The target is a bacterial right-handed beta helix domain-containing protein.

Target sequence: MPRAPFLSSRGWAALIVCASAALASSGAWAQATRTWVSGVGDDVNPCSRTAPCKTFAGAIAKTAANGEINVLDPAGVGGVTITKSMQVDGTGVLAGVLVSGTAGITINAGVSDTVVLRDLDIVGNGTGTFGVRIFQAGKVVLDNVRIQGFTQAAVKVETSATSVSVLVQRSQLLGNAVPAQGEPERAAISVQSTTAQVYLSNTTVFGNDKAFNAVAGGKITSFNNNRVMGNTQDSAPTDTVYER

Starting minibinder sequence: SILNSIKLQVRITVRLQKRLRKQIPKDEEIDEKIKKVEKINKKIKSLEELKENIDEIQDLLEEVADALEEKGVDVGDLKNSLKELDILVKIMNQ

Predicted complex (target, then binder):
């Protein structure tokens, strides 16, 4: 931190900035490692648990890279684009991401960034397009995520400058890619990047049109512990492996 | 490929515009712009052709969004779809 003692004040009420080398830049507050979102929050808030933000966009701006956004209540939250390493966590509530006509969660992060989605219910309600849409990241983890009712895909991986690794575990991909109009790439998991690798573990894929769809070079690797059934078209993962 | 991703996003945006278009009385100018985008997008077969045409596609899509908004349609989802298209176009131009 080459300039911290030098940057002691910029006209803030700097009395809260201690003598231990202030760190602030103009117009910015310190980002937090944990922030909170509530349906009754306000984006002018610091996104603390007692003064939560209202939107993911507001919370992302106040959350440090590698930080965590926590959802406080089950109110439906609209779609969001994640642009940095981040965890979004609905643990302890029925955290719903509800969208109409768009993607639920879009990931366009750096090629070395990690995005974690945990304990979320992502609902397209027959009009949302993609549950989780990945344009770019290094690693993406979906852990205990229910994705339901999207017209094109539950998980879609497209365009990446480098390999992206996606783990889908302990999740449920229910009733996706139905009754959608005829895009050939529709599936519960659709990999349309030639370098992407998607791993699937302890996950149910049920009631979708196609279970899996991957372009040549893209990979969907299934551990031998998934339940893939009741889809209109069975399509195999690209690989199957045993647990170790 | 980025070509296929952008063409898909254009199709997604057009479908959303058609759904929203049903909320207002017939409007030939809006319908003609939507048809023109579909025609241009369908004819594009290469990244070079896409780069030559994408500005016109984005302009037409934004004009339709503005026209729908002027007629009182909630275009929030449509604006989000256009933002996703803009992200893809920026990736193409890197």
């Amino acid at each position: 931190m080459p300039r911290a003692p030098f940057l002691s004040s910029r006209g803030w009420a700097a009395l809260i900035v201690c003598a231990s080398a202030a760190l602030a830049s103009s117009g910015a507050w310190a980002q937090a490692t944990r922030t909170w979102v509530s349906g009754v929050g306000d984006d002018v808030n610091p996104c603390s648990r007692t003064a939560p933000c209202k939107t993911f966009a507001g919370a992302i701006a106040k959350t440090a890279a590698n930080g965590e956004i926590n959802v406080l209540d089950p109110a439906g939250v609209g779609g969001v684009t994640i642009t940095k390493s981040m965890q979004v966590d609905g643990t302890g509530v029925l955290a719903g991401v509800l969208v109409s006509g768009t993607a639920g969660i879009t990931i366009n992060a750096g090629v070395s960034d990690t995005v974690v989605l945990r304990d979320l219910d992502i609902v397209g309600n027959g009009t949302g397009t993609f549950g989780v849409r990945i344009f770019q990241a290094g690693k993406v983890v979906l852990d205990n995520v229910r994705i339901q009712g999207f017209t094109q895909a539950a998980v879609k991986v497209e365009t990446s400058a480098t390999s992206v690794s996606v783990l889908v575990q302990r999740s449920q991909l229910l009733g996706n890619a139905v009754p959608a109009q005829g895009e050939p790439e529709r599936a519960a998991i659709s990999v349309q990047s030639t370098t992407a690798q998607v791993y699937l573990s302890n996950t149910t894929v049920f009631g979708n049109d196609k279970a899996f769809n991957a372009v040549a070079g893209g990979k969907i690797t299934s551990f031998n512990n998934n339940r893939v059934m009741g889809n209109t078209q069975d399509s195999a993962p690209t690989d199957t492996v045993y647990e170790r | 490929s980025i070509l296929n991703s952008i063409k898909l996003q254009v199709r997604i945006t057009v479908r959303l515009q058609k759904r929203l278009r049903k909320q207002i009385p017939k409007d030939e100018e809006i319908d003609e712009k939507i048809k023109k985008v579909e025609k241009i997008n369908k004819k594009i077969k290469s990244l070079e052709e896409l780069k030559e045409n994408i500005d016109e596609i984005q302009d037409l899509l934004e004009e339709v969004a503005d026209a729908l908004e002027e007629k009182g349609v909630d275009v929030g989802d449509l604006k989000n779809s256009l933002k996703e298209l803009d992200i893809l176009v920026k990736i193409m131009n890197q």

All structures here were predicted, and every effect on binding is a computational judgment of the modelled interface, not a measurement.

The first candidate changed binder Ile12 to Tyr in helix 1 and Ile91 to Arg in helix 4. Ile12 had rested on the target's Phe130, while Ile91 only grazed its Asn108 and Thr159. The result was a far better predicted binder, and both replacements were kept. Tyr12 spread across target Thr129, Phe130 and Gln152, and Arg91 hydrogen-bonded to the backbone of Phe135 and Glu158 and lay against Ser160. The pose shifted, bringing binder Leu16, Arg19 and Asp77 into new contacts. A broad ring and a long hydrogen-bond donor probably reached surface the isoleucines could not, though their contributions were not separated.

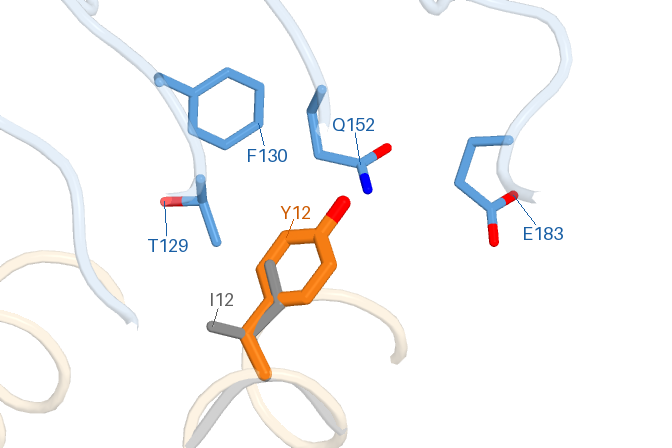
Binder Ile12 to Tyr near target Thr129, Phe130 and Gln152, with the old binder overlaid on the new pose, the old side chain gray, the new orange and target residues blue. Each close-up shows one of several predicted models, with close polar atoms joined by dashes; only those that persist from model to model count as bonds in the text.

The next candidate changed binder Glu69 to Ile in helix 3 and Glu84 to Asp in helix 4. Glu69 had no regular target contact; Glu84 formed a salt bridge with target Arg133 and hydrogen bonds to Thr102 and the Ala103 backbone. The pair was computed to be about neutral and was not kept. Asp84 retained the salt bridge, now hydrogen-bonding to target Thr106 and touching Phe135, which suggested that the charge mattered more than side-chain length.

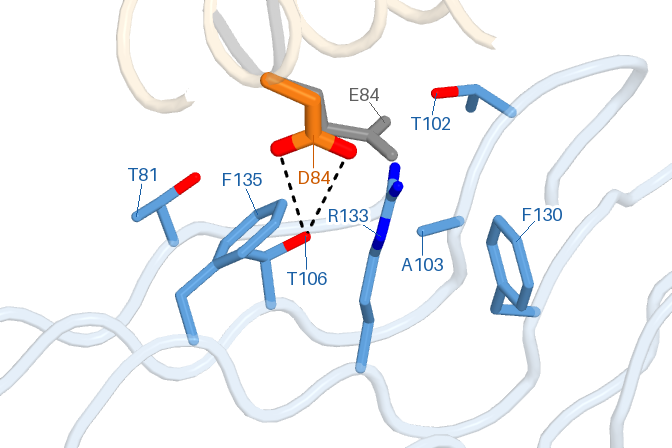
Binder Glu84 to Asp near target Thr102, Thr106 and Arg133.

In helix 4, binder Ser81 to His was combined with Leu88 to Glu. Ser81 had a backbone hydrogen bond with target Thr102, and Leu88 sat against Phe135. This was computed to be highly unfavorable, and no reliable binding arrangement emerged. Histidine may have crowded the Thr102 loop, or glutamate may have suited the aromatic surface poorly.

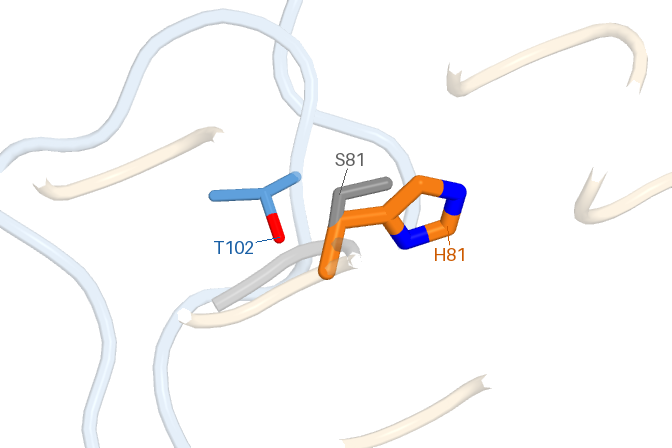
Binder Ser81 to His beside target Thr102, overlaid on the earlier pose.

Another candidate changed binder Leu8 to Val and Tyr12 to Lys in helix 1. Leu8 had leaned on target Glu183, and Tyr12 covered Thr129, Phe130 and Gln152. It was a much poorer predicted binder, with no dependable placement on the target. Valine has less reach than leucine and lysine lacks a flat ring, so both may have weakened the packing.

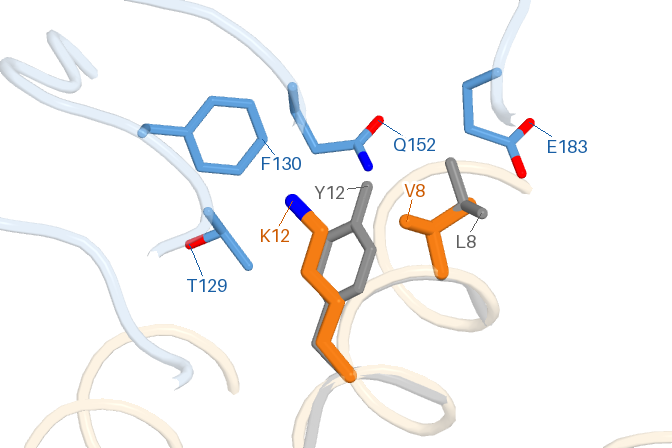
Binder Leu8 to Val and Tyr12 to Lys near target Phe130, Gln152 and Glu183, overlaid on the earlier pose.

Also in helix 1, binder Asn4 to Arg was paired with Leu16 to Ala. Asn4 had no lasting target contact, while Leu16 touched target Gly101. This better predicted binder became the best design so far. Arg4 formed a salt bridge with target Glu185, and Ala16 still met Gly101. A long cation facing the acidic loop was a plausible source of the gain, although the smaller alanine may also have helped.

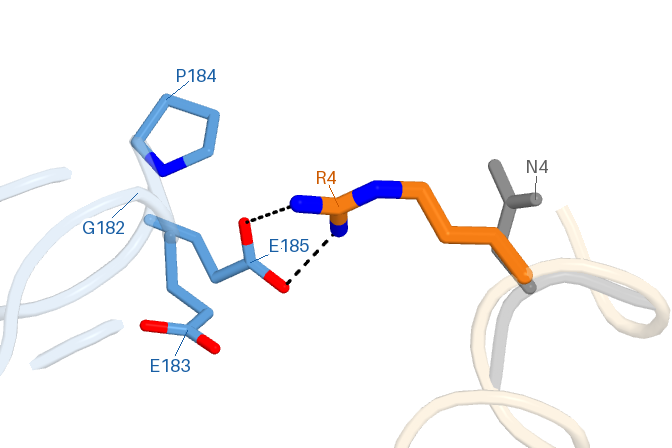
Binder Asn4 to Arg near target Glu183 and Glu185.

The following candidate changed binder Arg4 to Trp, Asp77 to Tyr, Ile87 to Thr and Arg91 to Lys. Arg4 had paired with target Glu185, Asp77 met Val99, Ser100 and Thr102, Ile87 rested on Asn108 and Phe135, and Arg91 bonded to the Phe135 and Glu158 backbone. The set was computed to be strongly unfavorable, leaving the binder's position uncertain. Lost charge, added bulk, reduced nonpolar surface or fewer hydrogen-bond donors could each have contributed.

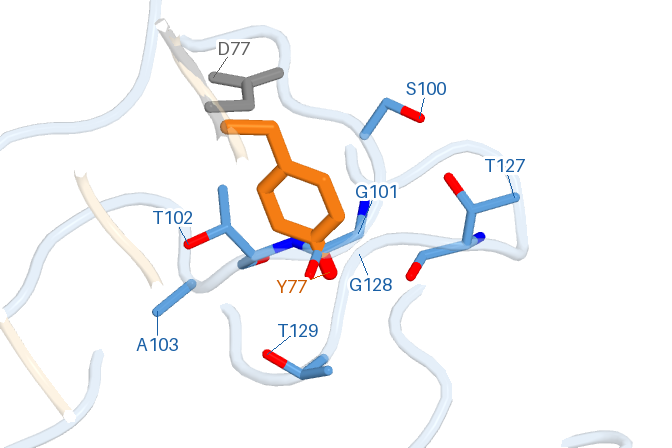
Binder Asp77 to Tyr near target Ser100, Gly101 and Thr102, overlaid on the earlier pose.

Binder Tyr12 to His came next, with Ile87 to Val. Tyr12 had covered its patch around target Phe130, now also hydrogen-bonding to Gln152, and Ile87 lay on Asn108 and Phe135. The candidate was a poorer predicted binder. Val87 kept the same partners, but His12 lost Phe130 and the hydrogen bond while still touching Thr129 and Gln152. The smaller ring was the likelier cause.

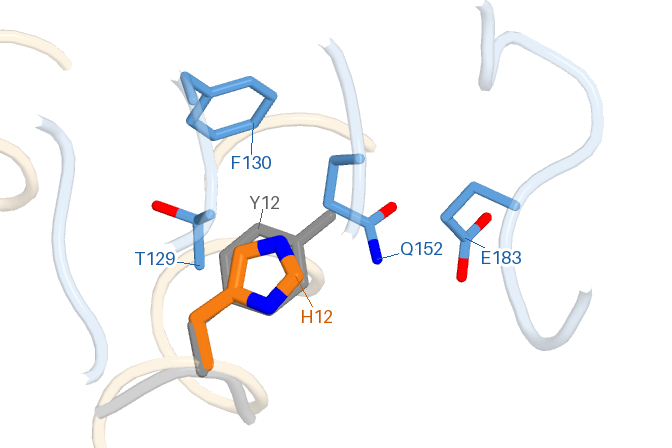
Binder Tyr12 to His near target Thr129, Phe130 and Gln152.

A further candidate changed binder Arg4 to Val, Gln9 to Met, Glu84 to Pro and Leu88 to Asp. Arg4 had paired with target Glu185, Gln9 and Glu84 both engaged Arg133, and Leu88 touched Phe135. These replacements were computed to be very unfavorable and gave no trustworthy complex. They removed polar partners of Arg133 and put a charge where leucine had met Phe135, and proline may also have distorted helix 4.

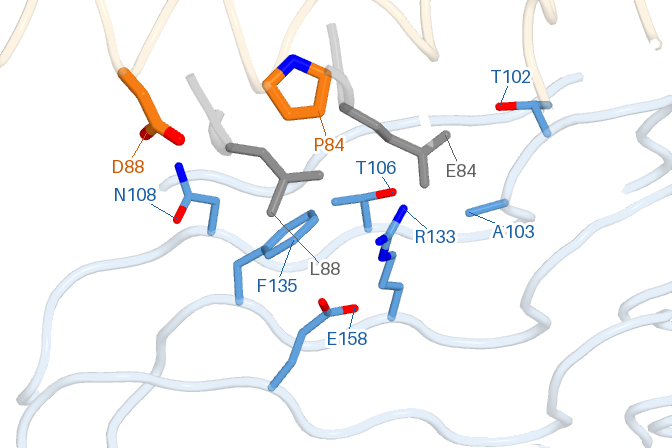
Binder Glu84 to Pro and Leu88 to Asp near target Arg133 and Phe135, overlaid on the earlier pose.

Binder Ile87 to Met and Leu88 to Phe altered neighbors in helix 4. Both had contacted target Phe135, with Ile87 also touching Asn108. A far poorer predicted binder resulted. Met87 kept its partners and Phe88 added target Arg133, but binder Tyr12 lost its hydrogen bond to Gln152, and binder Asn80 lost contacts at Thr102 and Ala103. The different shapes may have disturbed the seating of both helices.

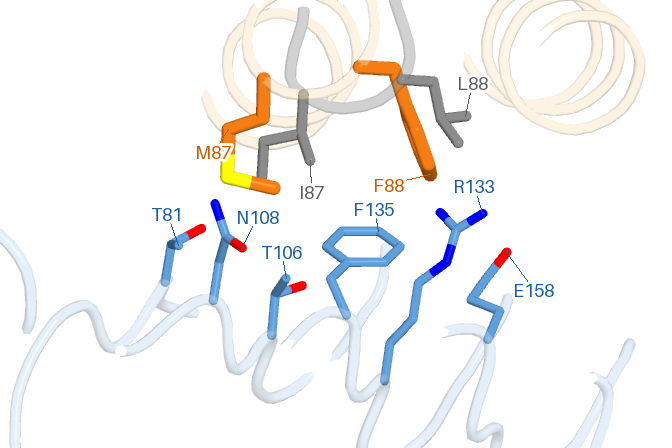
Binder Ile87 to Met and Leu88 to Phe near target Asn108, Arg133 and Phe135.

In helix 1, binder Gln9 to Thr accompanied Ala16 to Lys. Gln9 had hydrogen-bonded to target Arg133, and Ala16 lay against Gly101. The pair was computed to be unfavorable. Thr9 kept the bond and Lys16 made one to target Ser100, but binder Tyr12 left Phe130 as Leu8 moved from Glu183 onto Phe130 and Gln152. That rearrangement perhaps cost more than the new contacts supplied.

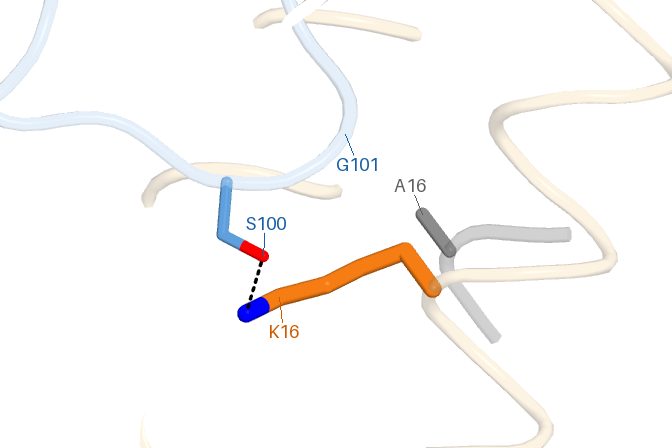
Binder Ala16 to Lys near target Ser100 and Gly101.

The next replacements were binder Arg4 to Lys and Glu84 to Phe. Arg4 had formed a salt bridge with target Glu185, and Glu84 engaged Arg133 and Thr102. The candidate was a much poorer predicted binder and could not be placed with confidence. Since lysine preserved the positive charge, suspicion fell mainly on exchanging the acid beside Arg133 for a bulky ring.

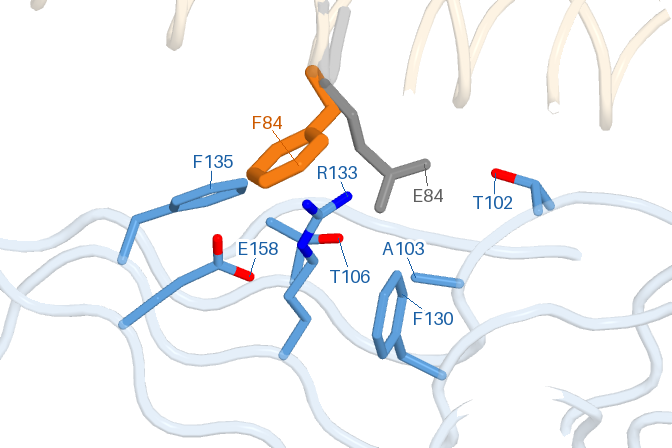
Binder Glu84 to Phe near target Thr102, Arg133 and Phe135, overlaid on the earlier pose.

Binder Arg4 to Gln, Tyr12 to Trp, Asp77 to Val and Glu84 to Met were then made together. The old residues had met the target at Glu185, the Phe130 patch, the Ser100 loop and Arg133, respectively. The combination was computed to be strongly unfavorable, with no convincing bound position. Removing the charges could have explained this, so it said little about tryptophan itself.

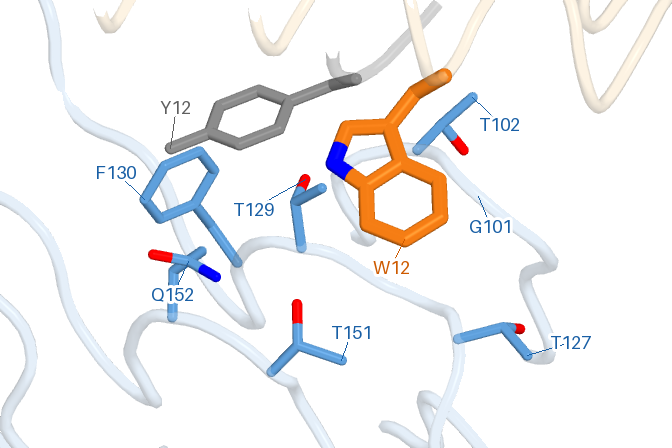
Binder Tyr12 to Trp near target Thr129, Phe130 and Gln152.

Another candidate changed binder Arg15 to Lys in helix 1, Val75 to Ile in a loop, and Asn80 to Leu and Lys83 to Thr in helix 4. Arg15 and Val75 had no consistent target contacts, and Lys83 only brushed target Thr81. Asn80 touched target Gly79 and hydrogen-bonded to Thr102 and the Ala103 backbone. The set was computed to be favorable and became the best design so far. Leu80 gave up those hydrogen bonds but nestled against target Gly79, Val80 and Thr102, while binder Glu84 gained contact with Phe135. The other replacements made no new contacts, so nonpolar packing by Leu80 was the likeliest explanation, though it was never tested alone.

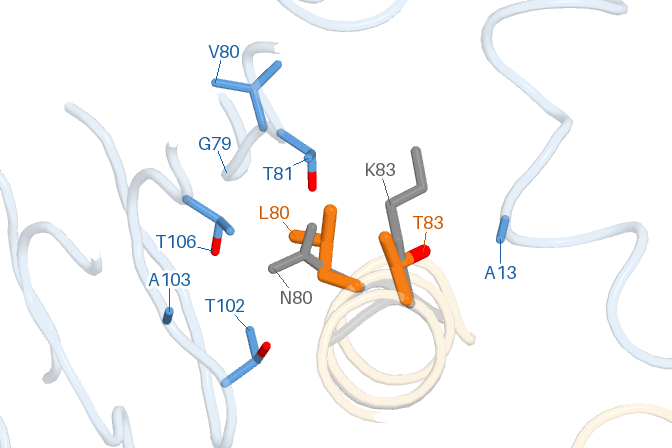
Binder Asn80 to Leu and Lys83 to Thr near target Gly79, Val80, Thr81 and Thr102.

Binder Arg4 to Asn and Tyr12 to Ile restored starting residues in helix 1. Arg4 had by now paired with both target Glu183 and Glu185, and Tyr12 contacted Thr129, Phe130 and Gln152. This was a poorer predicted binder. Asn4 found no regular partner and Ile12 touched only Thr129, suggesting that the charge, the ring or both had been useful.

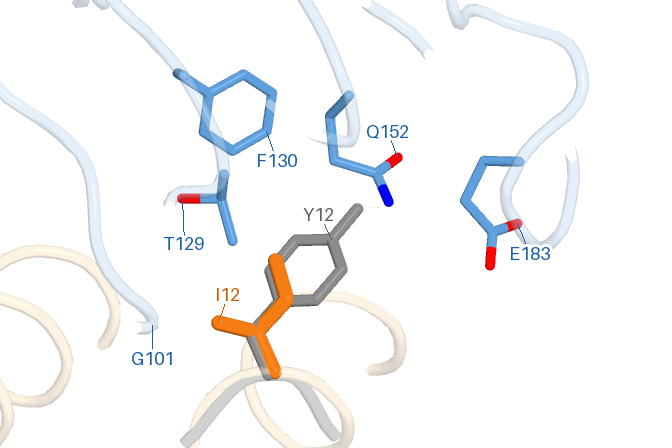
Binder Tyr12 to Ile near target Thr129, Phe130 and Gln152.

Binder Gln58 to Lys in helix 3 was combined with Glu84 to Lys in helix 4. Gln58 had no persistent target contact, whereas Glu84 engaged target Thr102, Arg133 and Phe135. The pair was computed to be highly unfavorable, and the complex could not be modelled reliably. Reversing the charge beside Arg133 probably turned attraction into repulsion.

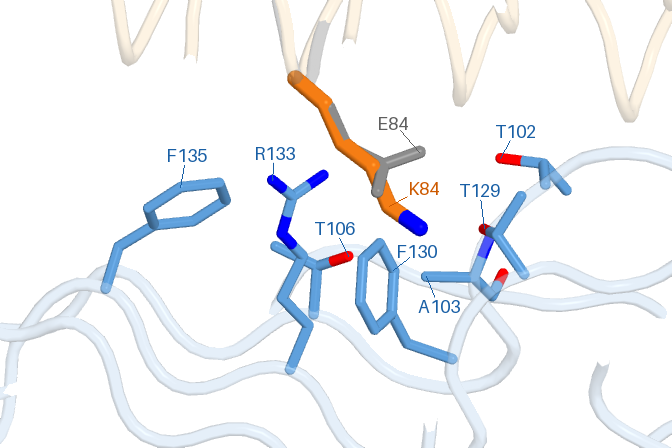
Binder Glu84 to Lys near target Thr102, Arg133 and Phe135, overlaid on the earlier pose.

The best design overall carried Arg4, Tyr12, Lys15, Ala16, Ile75, Leu80, Thr83 and Arg91. It was a far better predicted binder than the start, with a confidently modelled interface.

Final sequence: SILRSIKLQVRYTVKAQKRLRKQIPKDEEIDEKIKKVEKINKKIKSLEELKENIDEIQDLLEEVADALEEKGVDIGDLKLSLTELDILVKRMNQ

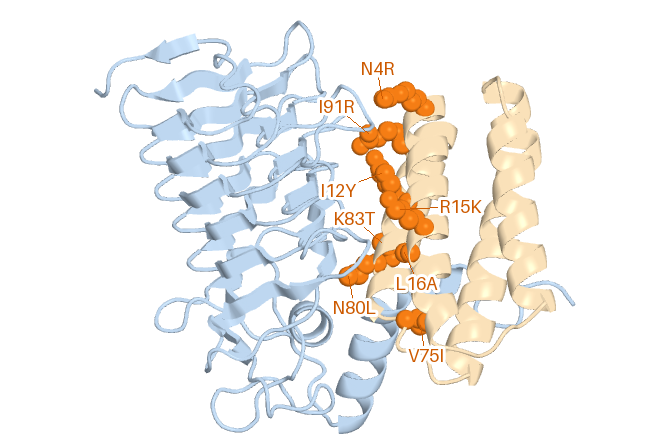
The final complex, with the target pale blue, the binder pale orange and side chains differing from the start as orange spheres.

The predictions favored an interface carried by binder helices 1 and 4, although replacements always came in groups and single-position preferences remained inferences. In helix 1, they favored Tyr12 over target Thr129, Phe130 and Gln152, and Arg4 facing the acidic Glu183 and Glu185. Binder Leu8 and Arg11 also met target Glu183, Gln9 offered a polar partner to Arg133, and a small Ala16 sufficed against Gly101.

In helix 4, they favored an acid at position 84, Glu or Asp, opposite target Arg133, and aliphatic Ile87 and Leu88 against Phe135. Nonpolar Leu80 suited the surface around target Gly79, Val80 and Thr102, with binder Asp77 and Ser81 hydrogen-bonding along the Ser100 to Thr102 loop. Arg91 supplied long-reaching donors to the target backbone at Phe135 and Glu158. The predictions argued against removing or reversing the charge at binder position 84, giving up Tyr12, and putting an acid or an aromatic ring at position 88.